Mutating a nanobody against a Dactylosporangium antitoxin domain

The target is a Dactylosporangium protein containing an antitoxin Xre/MbcA/ParS-like toxin-binding domain, and the sequence here may cover only one domain of it. The site is mostly helical surface, mixing hydrophobic, polar and charged side chains, with a loop near the N-terminus along one edge. The binder is a nanobody (VHH) of 121 residues.

Target sequence: MTVGVLSTSGIDRCVALLGEELTAYIAGAASVGEFHRWRTDRVRWSQFAVRIQGAVEVADTFARANRLGAAAGWLREVGAAGVAGRSPARLLREATGDTFKRVLDSAERFTRR

Starting nanobody: QVQLVESGGGLVQAGDSLRLSCAASGLTSSTFSMGWFRQAPGREREFVASIFLRSGITYGTDSVKGRFAISRDNAKNTMYLQMNSLKPEDTAVYYCAATSSFTIDTNYDYWGQGTQVTVSS

Residues are numbered sequentially along each chain, without an antibody numbering scheme. Every structure and every effect on binding described here is a computer's prediction, and none is measured. Each mutant carries one mutation in the nanobody and is compared with the parent, meaning the best design so far.

1. What happens with S101R, which puts a long, positive side chain into CDR3? Prediction: The modelled interface improves, and this mutant becomes the parent. Neither Ser101 nor Arg101 holds a lasting contact with the target. The differences appear in CDR2, where the binder's Ile57 gains contact with target Arg13, and its Tyr59 trades target Leu6 for Ser7 while settling against Gln53. The benefit may be indirect, but the contacts do not show how it arises.

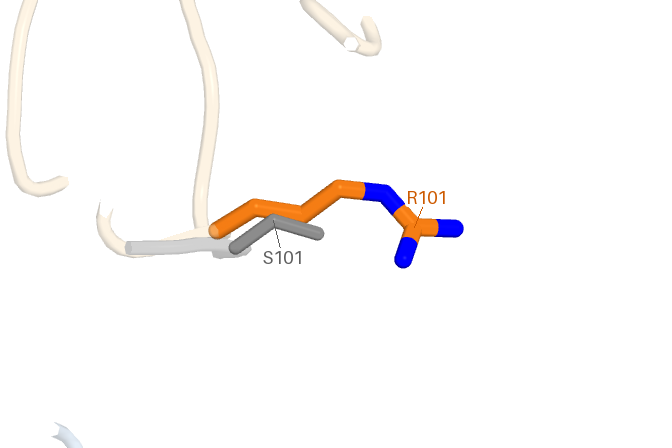
S101R, with no target residue near enough to draw; in the close-ups the old side chain is gray, the new one orange and the target's residues blue. Throughout, dashed lines are the polar contacts of just the one model drawn; the text follows the consensus of the predictions, so the two can differ.

2. How does T58S, the removal of a methyl group in CDR2, affect the complex? Prediction: The modelled interface deteriorates, so Thr58 stays. Threonine only grazes Gly4 in the target's loop, and serine just as lightly brushes Val3 and Gly4. Next door, the binder's Tyr59 slips from target Ser7 back to Leu6. Threonine's branched side chain favors extended backbone, so it may help by steadying this stretch of the nanobody.

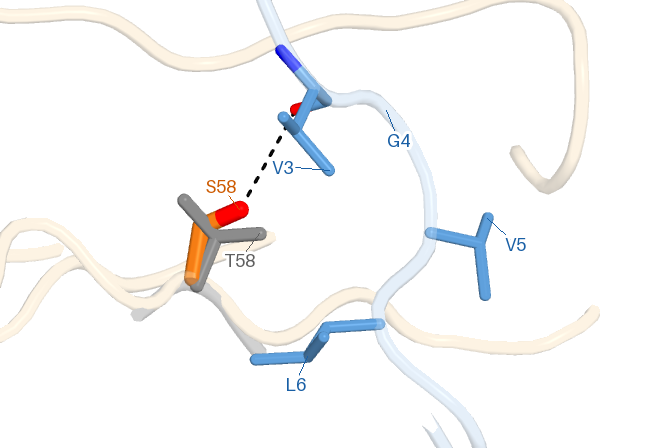
T58S beside target Val3, Gly4, Val5 and Leu6.

3. What follows from R54G, which takes away a CDR2 side chain altogether? Prediction: The modelled interface deteriorates sharply, and the mutant has no dependable placement on the target. In the parent, Arg54 forms a salt bridge with target Glu108, although it also lies near the positive target Arg64. Glycine cannot make that bridge and leaves the loop more flexible, either of which could account for the loss.

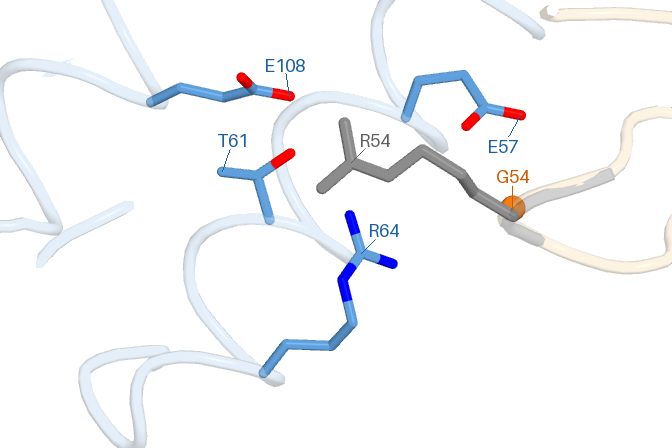
R54G laid onto the parent's pose, with target Glu57, Thr61, Arg64 and Glu108.

4. What does the larger aromatic ring of Y59W do in CDR2? Prediction: The modelled interface holds about steady, and the parent keeps Tyr59. Tyrosine rests against target Ser7 and Gln53 and hydrogen-bonds to the latter. Tryptophan does the same and also reaches Gly10 and Ala49. However, the nanobody shifts, so its Phe32 leaves target Leu104 and its Ser55 loses a backbone hydrogen bond to target Arg13. The gains and losses seem to cancel.

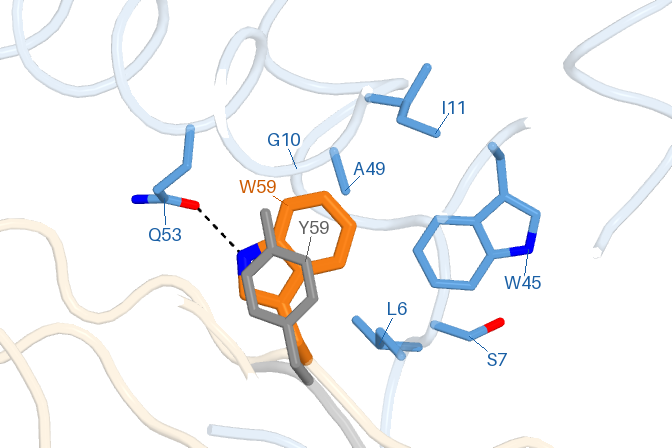
Y59W among target residues including Ser7, Gly10, Ala49 and Gln53.

5. How does R54Q, with a polar but neutral side chain, compare with the parent? Prediction: There is a large deterioration in the modelled interface, with no reliable binding arrangement. Glutamine offers length and hydrogen-bonding groups, yet it cannot reproduce the salt bridge from Arg54 to target Glu108. Taken with the glycine mutant, this suggests that positive charge matters here, even with target Arg64 close by.

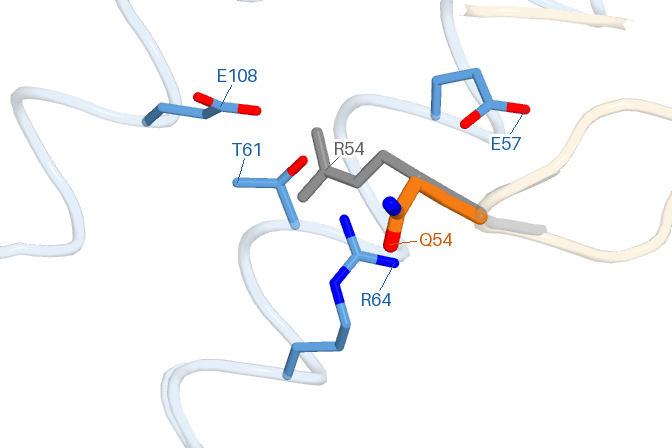
R54Q superimposed on the parent's pose, near target Glu57, Thr61, Arg64 and Glu108.

6. What comes of T58W, which places a bulky ring beside the target's loop? Prediction: The modelled interface deteriorates, and the parent stands. Where Thr58 skims target Gly4, tryptophan merely skims Ser7, so the added bulk finds little to rest on. The binder's Ser55 also loses its backbone hydrogen bond to target Arg13. Both a smaller and a larger residue now fare worse, which fits the idea that threonine supports the local shape of CDR2.

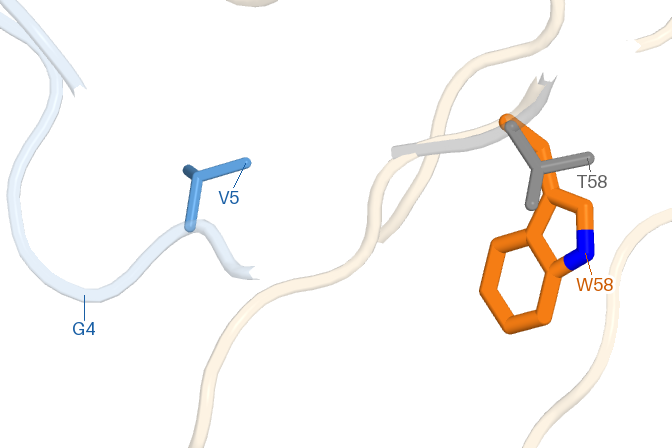
T58W next to target Gly4 and Val5.

7. What is the effect of F102Y, which adds a hydroxyl group to a CDR3 ring? Prediction: The modelled interface deteriorates severely. Phe102 nestles among target Val50, Gln53, Gly54, Glu57, Phe100 and Leu104. Tyrosine stays against Val50, Gly54 and Phe100 and hydrogen-bonds to the Gly54 backbone, but loses the rest as the nanobody moves. The binder's Arg54 leaves target Arg64 and gains Leu104 and a salt bridge to Asp105, while Phe32 loses target Leu104 and Ser55 its backbone bond to target Arg13. The pocket appears to fit phenylalanine so closely that new polar contacts cannot repay the disturbance.

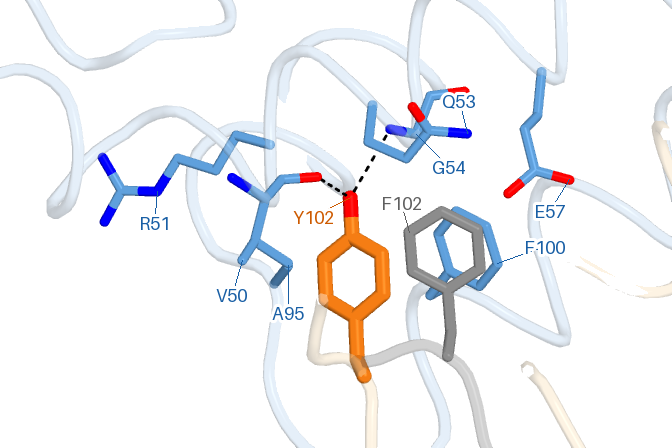
F102Y with target residues including Val50, Gln53, Gly54, Glu57 and Phe100.

8. Where does S55Q, lengthening a polar side chain in CDR2, leave the design? Prediction: The modelled interface deteriorates greatly, and no trustworthy pose emerges. The parent's Ser55 hydrogen-bonds to target Gln53 and Glu57 and makes a backbone hydrogen bond to Arg13. Glutamine can form hydrogen bonds too, but it is probably too long for a position that sits so close to the helix.

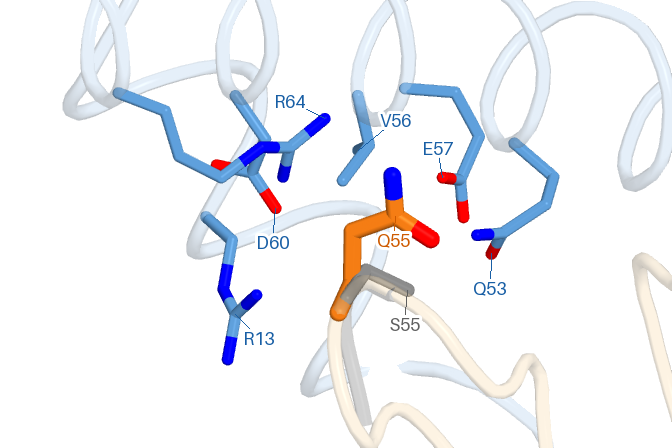
S55Q set on the parent's pose, with target Arg13, Gln53, Val56, Glu57, Asp60 and Arg64.

9. What happens when I57T swaps a hydrophobic CDR2 residue for a smaller, polar one? Prediction: This time the modelled interface improves, and the mutant takes over as parent. Ile57 lies against target Ser9, Gly10, Arg13 and Gln53. Threonine keeps only Gln53, but now hydrogen-bonds to it. As the pose adjusts, the binder's Arg54 gains a backbone hydrogen bond to target Arg64, Ser55 meets target Asp60, and Tyr59 lets go of target Ser7. A hydroxyl group seems to suit this polar patch better than a broader hydrophobic contact does.

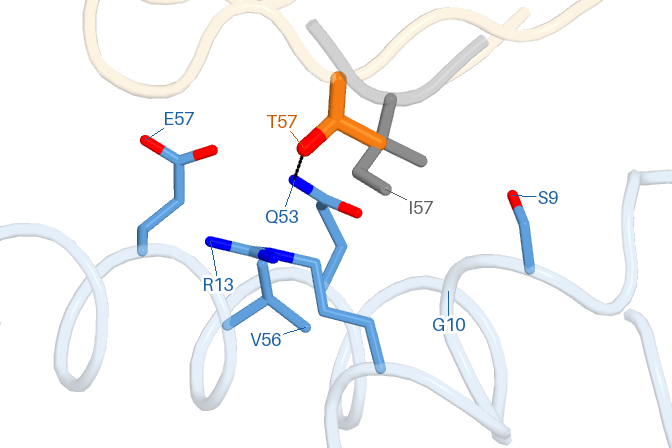
I57T beside target Ser9, Gly10, Arg13, Gln53, Val56 and Glu57.

10. How does the complex respond to F32S, which replaces a CDR1 ring with a small polar group? Prediction: A steep deterioration of the modelled interface follows. Phe32 leans on target Lys101 and Leu104, whereas serine makes no persistent contact. A phenyl ring can cover both leucine and the hydrocarbon stem of lysine, and losing that cover is the likely cost.

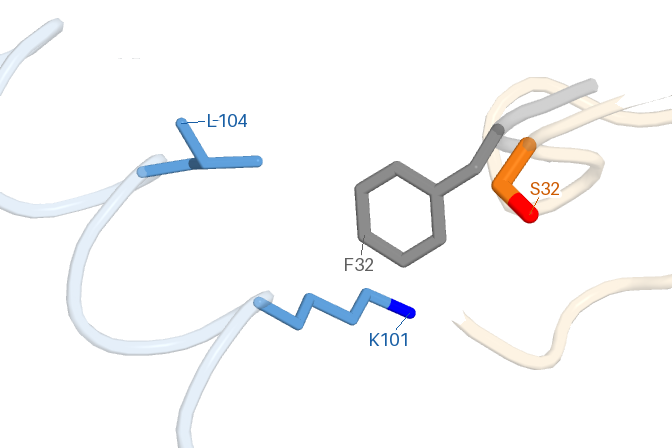
F32S opposite target Lys101 and Leu104.

11. What does F102I, a change from aromatic to branched aliphatic in CDR3, bring about? Prediction: The modelled interface deteriorates drastically, leaving the nanobody without a convincing position. Isoleucine is hydrophobic, but it is shorter and lacks the flat face that Phe102 presents to the pocket around target Val50, Gly54, Phe100 and Leu104. Together with the tyrosine mutant, this points to a need for the right shape as well as a nonpolar surface.

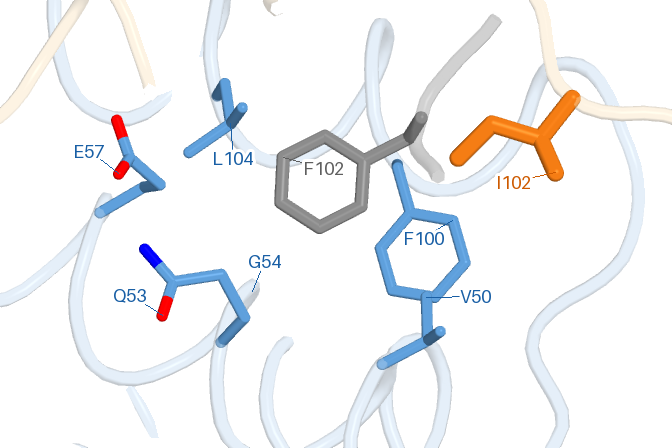
F102I overlaid on the parent's pose, among target Val50, Gln53, Gly54, Glu57, Phe100 and Leu104.

12. How does F52L fare, with leucine in place of a CDR2 ring? Prediction: The modelled interface deteriorates by a wide margin, and the docking becomes uncertain. Phe52 lies against target Gln53 and Glu57. Although these residues are polar, their hydrocarbon stems and flat end groups can support a ring. Leucine presumably cannot cover the same surface.

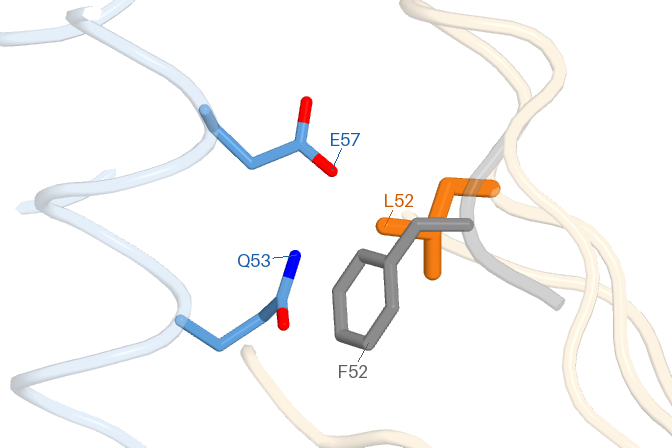
F52L near target Gln53 and Glu57.

13. What results from Y59E, which introduces a negative charge into CDR2? Prediction: Here the modelled interface deteriorates heavily, with no well-defined complex. Tyr59 both rests on target Gln53 and hydrogen-bonds to it. Glutamate could accept a hydrogen bond, but it has no ring and is costly to shield from water. Since tryptophan is tolerated, the position seems to favor an aromatic residue that can also donate a hydrogen bond.

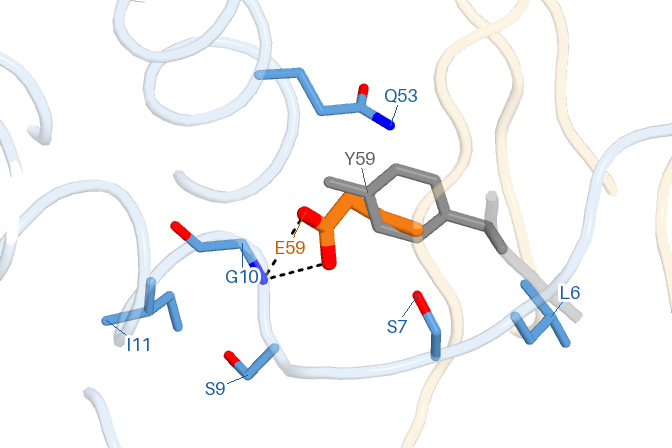
Y59E with target Leu6, Ser7, Ser9, Gly10, Ile11 and Gln53.

14. What about F52R, which brings a positive charge to the middle of the site? Prediction: The modelled interface undergoes a major deterioration, and the pose cannot be trusted. Phe52 touches target Gln53 and Glu57, and arginine might in principle pair with that glutamate, but the model offers no dependable sign of it. With leucine also faring poorly, the rigid ring is probably what this position needs.

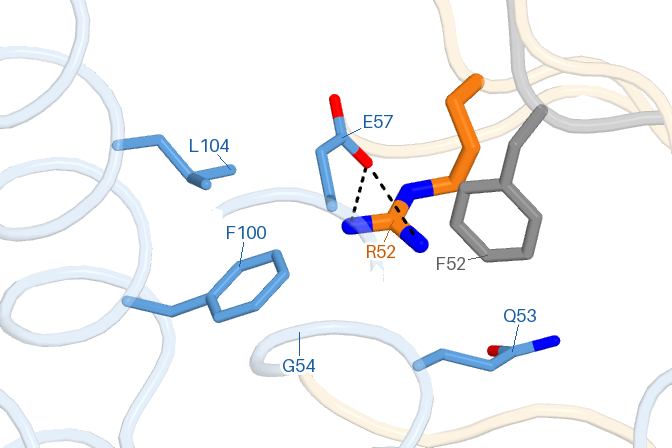
F52R alongside target Gln53, Gly54, Glu57, Phe100 and Leu104.

15. How does R54K, exchanging one positive CDR2 side chain for another, turn out? Prediction: The modelled interface improves, making this mutant the parent. Lysine preserves the salt bridge to target Glu108. It gives up the backbone hydrogen bond from Arg54 to target Arg64 and instead lies against that residue, despite their like charges. Meanwhile the binder's Thr57 gains a hydrogen bond to target Arg13. Unlike glycine and glutamine, lysine keeps the charge, and its slimmer tip may let CDR2 settle more comfortably.

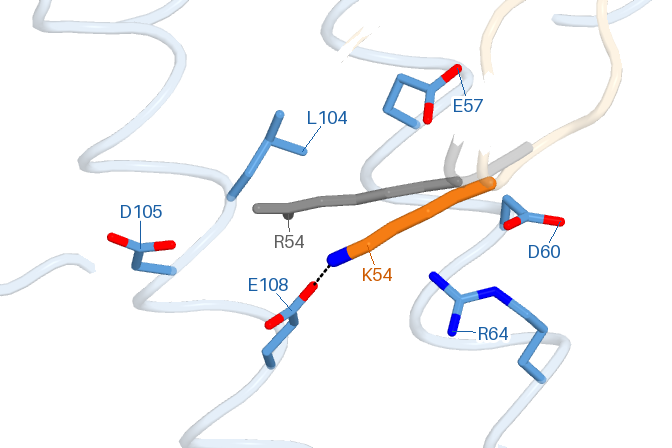
R54K among target Glu57, Asp60, Arg64, Leu104, Asp105 and Glu108.

16. What is the consequence of F32D, which puts an acidic residue into CDR1? Prediction: The modelled interface deteriorates badly, and no credible placement is found. Aspartate could be attracted to target Lys101, but it cannot replace the way Phe32 covers that residue and Leu104. As with serine, the loss of a large nonpolar surface is the likely cause.

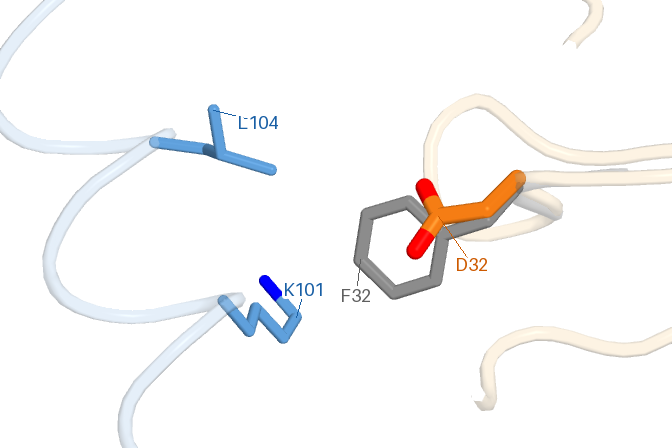
F32D placed on the parent's pose, facing target Lys101 and Leu104.

The best design overall comes from mutant 15 and carries S101R, I57T and R54K. Its modelled interface is confidently predicted and much improved over the starting one.

Final nanobody: QVQLVESGGGLVQAGDSLRLSCAASGLTSSTFSMGWFRQAPGREREFVASIFLKSGTTYGTDSVKGRFAISRDNAKNTMYLQMNSLKPEDTAVYYCAATSRFTIDTNYDYWGQGTQVTVSS

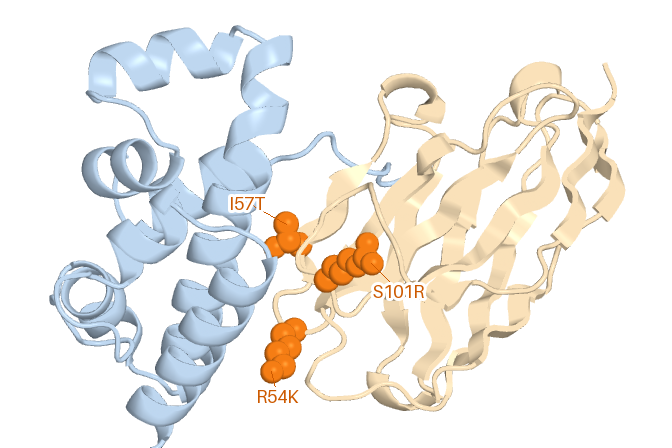
The whole final complex, with the target pale blue, the binder pale orange and the side chains that differ from the start as orange spheres.

What does this target want from a binder? The predictions favor a core of phenylalanines: Phe102 in the pocket around target Val50, Gly54, Phe100 and Leu104, Phe32 over target Lys101 and Leu104, and Phe52 against target Gln53 and Glu57. Binder position 59 suits an aromatic residue that hydrogen-bonds to target Gln53, with tyrosine and tryptophan about equal.

Around that core, the predictions favor small hydroxyl-bearing residues, with Ser55 bonding to target Glu57 and Arg13, and Thr57 to target Gln53 and Arg13. Binder position 54 calls for a positive charge toward target Glu108, preferably lysine. Thr58 and Arg101 are favored despite little or no direct contact. In the final model, the binder's Ile104 also rests on target Ala49 and Val50, Gly60 pairs its backbone with that of target Leu6, and Asp62 forms a salt bridge with target Arg42, though no mutant tests these.

The changes to avoid, by these predictions, are replacing the rings with small, aliphatic or charged side chains, adding a hydroxyl to Phe102, lengthening Ser55, exchanging Thr58 for serine or tryptophan, and removing the charge at position 54.